Scientist: The target is a peptidoglycan binding-like domain-containing protein from Xanthomonadaceae: MEPSSKAKPVTEGRSADALKLLIMRVQAALYSKGYDPGAIDGTLSPQTQSALRMFQLAHGIRATGTMTTPTLDALGVRL

The starting antibody Fv, numbered sequentially along each chain, is: VH: EVQLVESGGGLVQPGGSLKLSCAASGFTFSSYTIHWVRQASGKGLEWVGRISPQAFGAATAYAASMRGRLTISRDDSKNTAFLQMNSLKSDDTAMYYCVIEFQNTLDQWGQGTLVTVSS VL: DIVMTQSPLSLSVTPGEPASISCRSSQSLLTFDGYNQLEWYLQKPGQSPQPLIYLASNRASGVPDRFSGSGSGTDFTLKIIRVEAEDAGTYYCMQGDDVPLTFGQGTRLEIK

The predicted pose of the binder on its target:
Amino acid sequence: MEPSSKAKPVTEGRSADALKLLIMRVQAALYSKGYDPGAIDGTLSPQTQSALRMFQLAHGIRATGTMTTPTLDALGVRL
Amino acid sequence: EVQLVESGGGLVQPGGSLKLSCAASGFTFSSYTIHWVRQASGKGLEWVGRISPQAFGAATAYAASMRGRLTISRDDSKNTAFLQMNSLKSDDTAMYYCVIEFQNTLDQWGQGTLVTVSS
Amino acid sequence: DIVMTQSPLSLSVTPGEPASISCRSSQSLLTFDGYNQLEWYLQKPGQSPQPLIYLASNRASGVPDRFSGSGSGTDFTLKIIRVEAEDAGTYYCMQGDDVPLTFGQGTRLEIK
Repeated sequence: MEPSSKAKPVTEGRSADALKLLIMRVQAALYSKGYDPGAIDGTLSPQTQSALRMFQLAHGIRATGTMTTPTLDALGVRL
Repeated sequence: EVQLVESGGGLVQPGGSLKLSCAASGFTFSSYTIHWVRQASGKGLEWVGRISPQAFGAATAYAASMRGRLTISRDDSKNTAFLQMNSLKSDDTAMYYCVIEFQNTLDQWGQGTLVTVSS
Repeated sequence: DIVMTQSPLSLSVTPGEPASISCRSSQSLLTFDGYNQLEWYLQKPGQSPQPLIYLASNRASGVPDRFSGSGSGTDFTLKIIRVEAEDAGTYYCMQGDDVPLTFGQGTRLEIK
């Protein structure tokens, strides 16, 4: 059961294009590791968040579905 | 309903060992990450470690202060998680909780089992 | 380890009045996709902890709307707009960004 409301991500001061590209790199890395994030479109869709959680569970990382530092490290995605 | 019941606590001498159990019911135990968190009397909460679902390799993580002395395991056929503690010290005296991670929180906590390390 | 520091460590509040608890982390909890990995828990006297807030501002299931969380990066606040007697207990912030997961030292809330 999903919460009735969810905090919007804090994006102030960040380039929208740079964030979109980073998300696409995360999505591509998930595919290369055998996970299905859905479209590689730079959107943190529910399917991308689910793929992140599955990856996190398999790597002993807290399964937040978000792009935490240890998650990016394990995916090999550099800023 | 969802229940977690810890057991296996008690009095042990320094250098001794204990194995704590966390018996679960009311949900699909095999699908969830289980955490252990402890609390010394009158003190705050301290995360001990966790174990992911077996389907994801039962990956574990531990607090640095506990590394090498603890093993977290699970037996999904018995709906039970375990915390094996070795080389116990007096500062390991605490209430030990097992906790289900659900919906981005440490959601359901057991009532705890008390471990006392005293000579 | 990420150090979590709460203030105040204790407060006493008259029923119906607001309460505010601060939590500071030794490094940013804001993920690269913009989520603050900060949670709040309440431990009522004689009970196990229960979740209140996740991702800095989302209320956990069943938590009354008088509880709200805010903040970003390293500075976070839990507010109760009208404190009730059942809100007594110790409040903990916790960071969920990196291993080991770490808690603040706790804030004891007493109801006058």

Colleague: All structures and binding effects here are computed predictions, not laboratory measurements.

Scientist: What does light-chain G34E do in CDR-L1?

Colleague: It scores level with the starting design, which remains our template. Glycine's backbone hydrogen bond with the backbone of target V10 disappears, and glutamate only grazes target R14 and L19. That bond appears dispensable here.

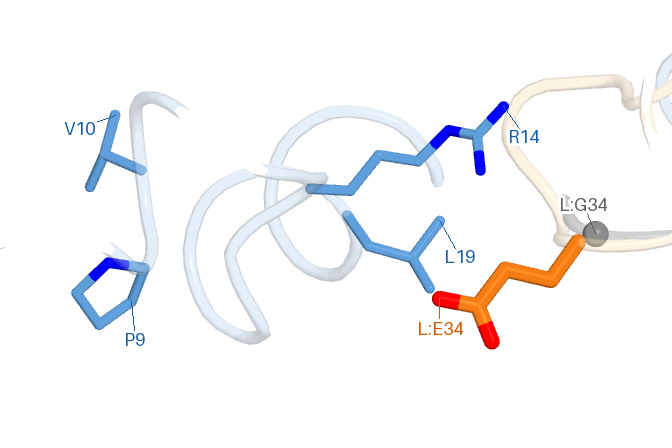
Light-chain G34E near target V10, R14 and L19, with the old side chain gray, the new one orange and target residues blue. These views use one predicted model apiece and draw its polar contacts as dashes; a bond that most other predictions lack is treated as absent in the text.

Scientist: And light-chain G34V?

Colleague: It is predicted to bind far more weakly, and no reliable bound arrangement emerges. Since glutamate is tolerated, losing glycine cannot be the whole explanation. Valine branches right beside the backbone, which may not suit this loop's shape.

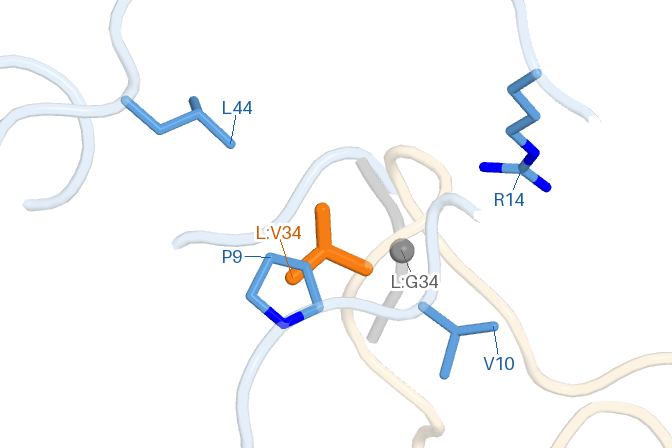
Light-chain G34V laid onto the template's pose, near target P9, V10, R14 and L44.

Scientist: What about heavy-chain F102R in CDR-H3?

Colleague: It is expected to enhance affinity greatly and becomes the template. Neither residue holds a steady contact with the target, but heavy-chain E101 now rests against target R62, and light-chain D98 against target T69. The benefit may be indirect, through the positioning of nearby loops.

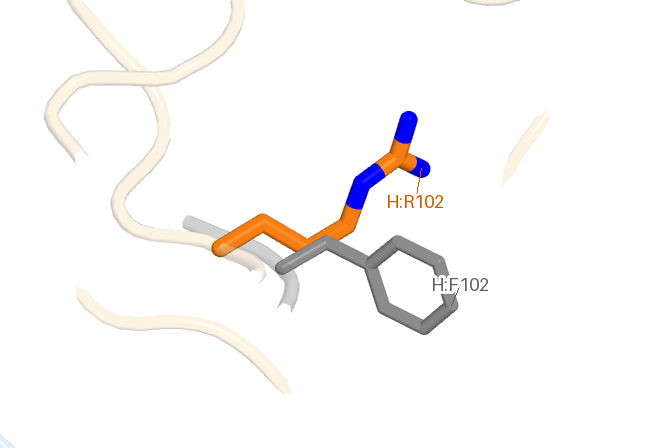
Heavy-chain F102R, with no target residue close enough to draw.

Scientist: How does light-chain D98Y fare in CDR-L3?

Colleague: It scores below the template. Tyrosine keeps aspartate's contact with target T69, adds a hydrogen bond to it and reaches target P70. However, neighboring light-chain D97 loses its hydrogen bonding to the T69 backbone and side chain, which may outweigh those gains.

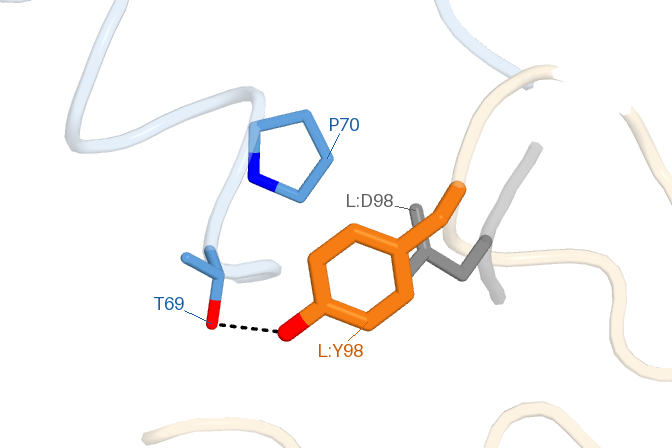
Light-chain D98Y beside target T69 and P70.

Scientist: What happens with light-chain Y35M in CDR-L1?

Colleague: This swap is expected to hurt. Methionine still lies against target T66, but lacks tyrosine's hydroxyl and loses the hydrogen bond to target Q49. That may be the cost, though other contacts also change, including light-chain F32 leaving target L22.

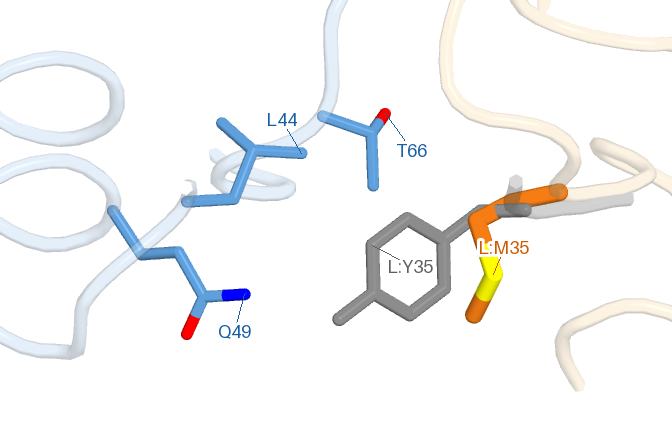
Light-chain Y35M with target L44, Q49 and T66.

Scientist: And heavy-chain R50Q in CDR-H2?

Colleague: It is predicted to bind more tightly, so it joins heavy-chain F102R in the template. Arginine hydrogen-bonds to the target G60 backbone and leans on target I61, whereas glutamine only skims that stretch. Removing a positive charge near target R62 may relieve repulsion. Elsewhere, light-chain F32 gains a backbone hydrogen bond with target M67.

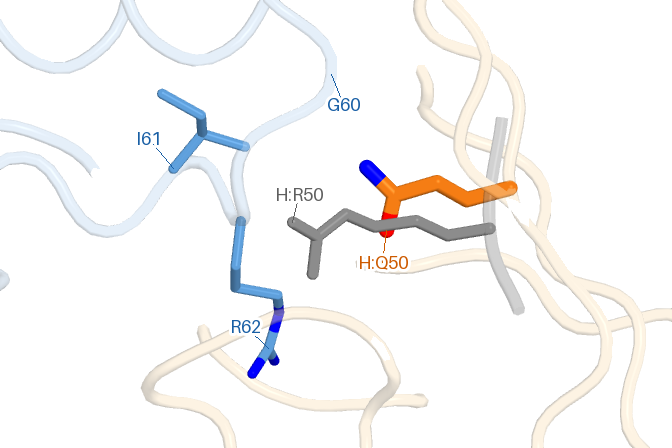
Heavy-chain R50Q beside target G60, I61 and R62.

Scientist: What does heavy-chain E101Y do in CDR-H3?

Colleague: It is expected to reduce affinity sharply. Glutamate both lies against target R62 and forms a salt bridge with it. Tyrosine preserves the contact but is uncharged, suggesting that the charge pairing is what matters.

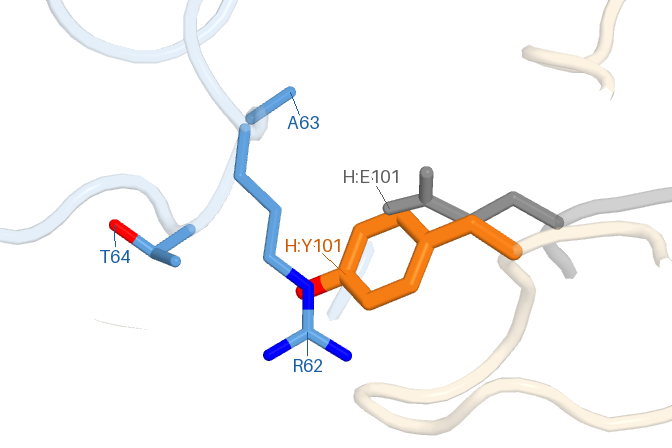
Heavy-chain E101Y with target R62, A63 and T64.

Scientist: How about light-chain D33N in CDR-L1?

Colleague: It scores far below the template. Aspartate nestles among target L44, T66 and M67 and hydrogen-bonds to the M67 backbone. Asparagine keeps no stable contact, and the binder shifts position. The side chains are similar in size, so the site probably needs the carboxylate's charge or its arrangement of hydrogen-bond acceptors.

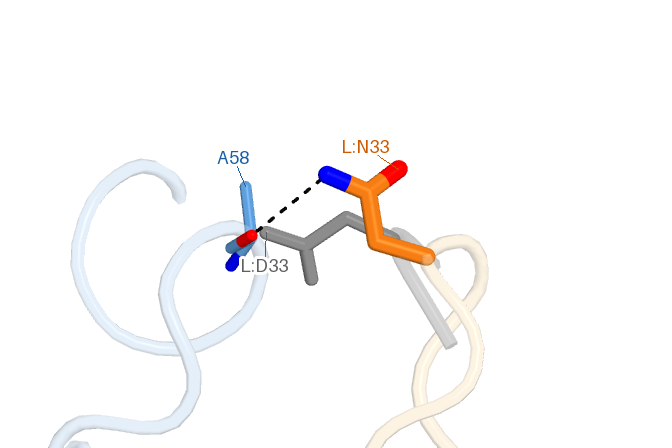
Light-chain D33N, with the template laid onto the variant's pose and target A58 drawn.

Scientist: And heavy-chain F56I in CDR-H2?

Colleague: Predicted binding is about the same, so the template stands. Phenylalanine covers target M54 and L57, and isoleucine covers those plus target A58. This helical patch seems content with a nonpolar side chain that has no ring.

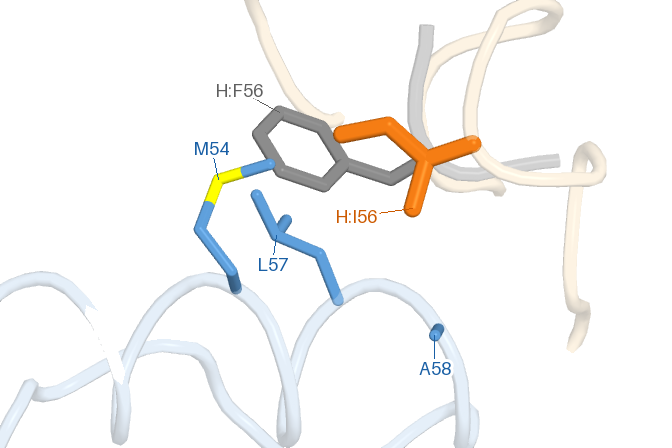
Heavy-chain F56I against target M54, L57 and A58.

Scientist: What comes of light-chain S28I in CDR-L1?

Colleague: The variant roughly ties with the template and is not kept. Serine only brushes target E12, and isoleucine finds no lasting partner, so there seems little to lose or gain.

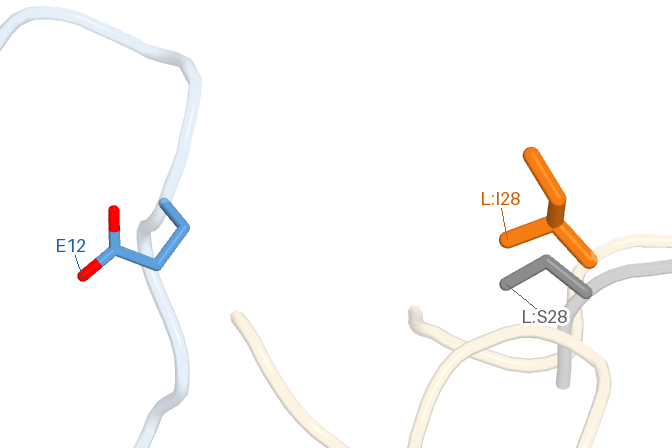
Light-chain S28I near target E12.

Scientist: What about heavy-chain P53R in CDR-H2?

Colleague: It is far inferior by the score. Arginine makes fuller contact with target L57 than proline does, but light-chain T31 loses target T66 and light-chain D97 loses target T68. Proline's rigidity may hold the loop in a useful shape, or a bulky charge may suit this nonpolar patch poorly.

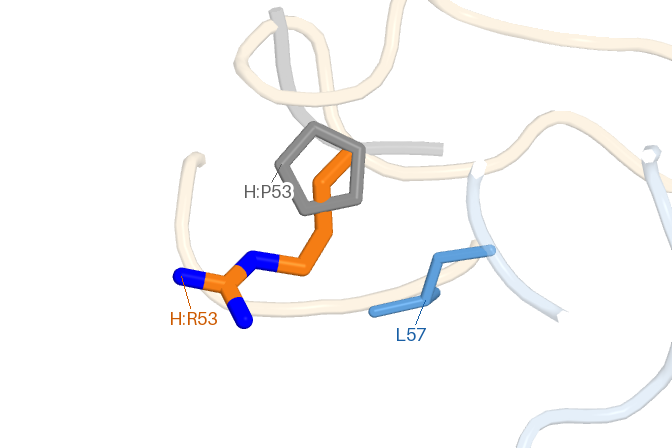
Heavy-chain P53R beside target L57.

Scientist: How does light-chain G96F do in CDR-L3?

Colleague: No real change in affinity is expected, and glycine stays. Its backbone hydrogen bond to target R62 gives way to phenylalanine packing against target R62, T64 and T68. The heavy chain gains contacts while light-chain T31 and F32 lose some, so the changes may cancel.

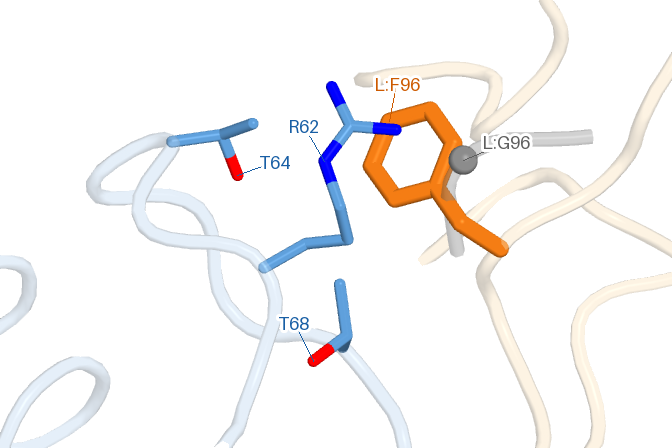
Light-chain G96F among target R62, T64 and T68.

Scientist: And heavy-chain E101M?

Colleague: This variant is predicted to bind much more weakly. Methionine, like tyrosine, touches target R62 without a salt bridge. A flexible chain and an aromatic ring both fall short, which strengthens the case for a negative charge here.

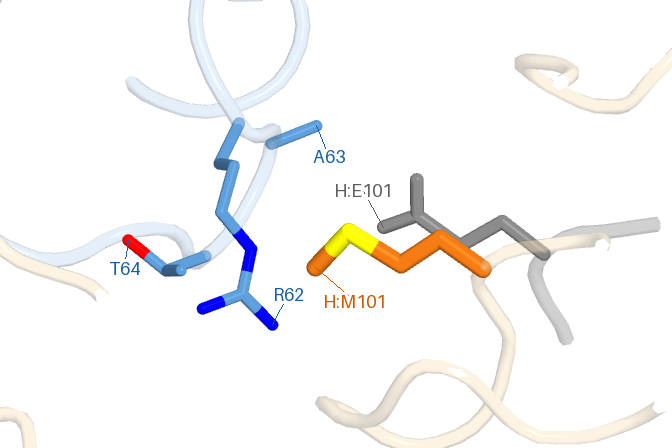
Heavy-chain E101M with target R62, A63 and T64.

Scientist: What does light-chain V99G do in CDR-L3?

Colleague: It scores about even, leaving the template unchanged. Valine scarcely reaches target G60 and glycine makes no consistent contact, so this side chain probably contributes little.

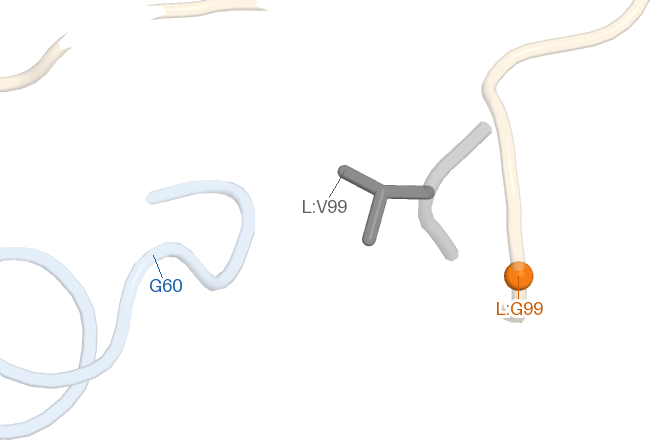
Light-chain V99G near target G60.

Scientist: How about light-chain S28F?

Colleague: It is expected to neither help nor hurt, and serine stays. The faint contact with target E12 goes, and the ring, like isoleucine earlier, finds nothing to settle on.

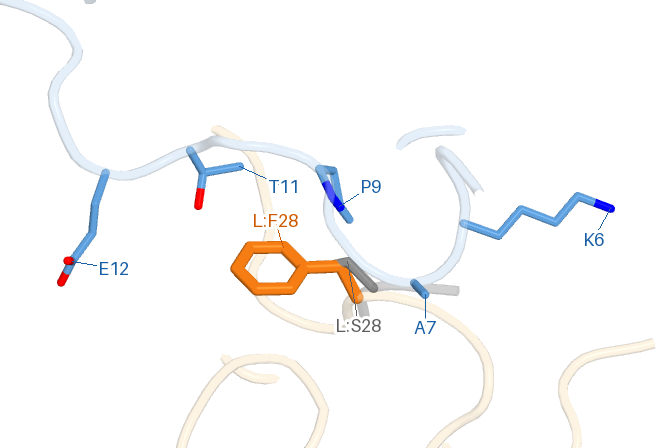
Light-chain S28F with target K6, A7, P9, T11 and E12.

Scientist: And light-chain N58A in CDR-L2?

Colleague: Modelled affinity hardly moves, so the swap is not adopted. In the template, asparagine only grazes target K6 and A7, and alanine still grazes A7. The amide appears unimportant.

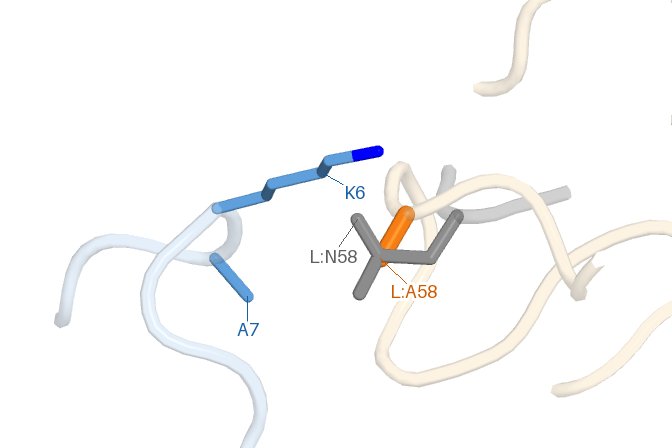
Light-chain N58A near target K6 and A7.

Scientist: What happens with light-chain D97Y in CDR-L3?

Colleague: It scores above the template and replaces it. Aspartate at this stage only rests against target T68. Tyrosine spans target T68, T69 and P70 and hydrogen-bonds to both the backbone and side chain of T69. That broader fit probably outweighs light-chain T31 losing its contact with target T68.

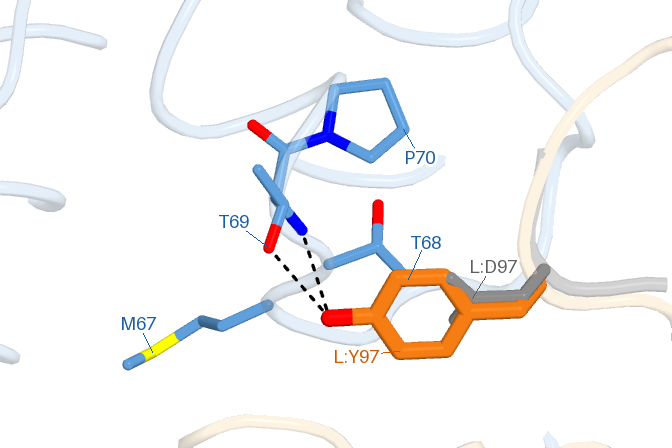
Light-chain D97Y with target M67, T68, T69 and P70.

Scientist: Which design is best overall?

Colleague: The one carrying heavy-chain R50Q+F102R and light-chain D97Y, which is predicted to bind far more tightly than the start: VH: EVQLVESGGGLVQPGGSLKLSCAASGFTFSSYTIHWVRQASGKGLEWVGQISPQAFGAATAYAASMRGRLTISRDDSKNTAFLQMNSLKSDDTAMYYCVIERQNTLDQWGQGTLVTVSS VL: DIVMTQSPLSLSVTPGEPASISCRSSQSLLTFDGYNQLEWYLQKPGQSPQPLIYLASNRASGVPDRFSGSGSGTDFTLKIIRVEAEDAGTYYCMQGYDVPLTFGQGTRLEIK

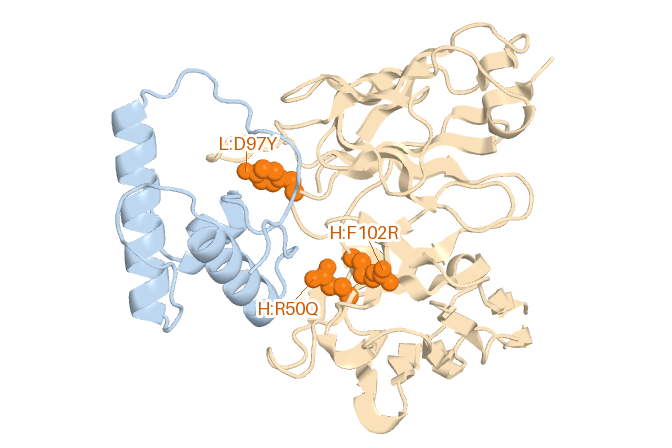
The whole final complex, with the target pale blue, the binder pale orange and side chains that differ from the start as orange spheres.

Scientist: So what does this target want from a binder?

Colleague: The predictions favor negative charge around target R62, which forms salt bridges with heavy-chain E101 and light-chain E39. Nearby, they prefer neutral glutamine to arginine at heavy-chain 50. They strongly prefer arginine to phenylalanine at heavy-chain 102, though no direct contact explains it.

Along target T66 to P70, they favor aspartate at light-chain 33 and tyrosines at light-chain 35 and 97, each combining packing with hydrogen bonding. Light-chain F32 lies against target L22, M67, L72 and L79, although no swap tests it. The patch at target M54 and L57 accepts either phenylalanine or isoleucine at heavy-chain 56, and the swaps at light-chain 28, 58, 96 and 99 make little difference.

The predictions argue most strongly against removing the charge from heavy-chain E101 or light-chain D33, placing valine at light-chain 34, or replacing heavy-chain P53 with arginine. They also disfavor light-chain Y35M and D98Y, both of which give up existing hydrogen bonds to the target.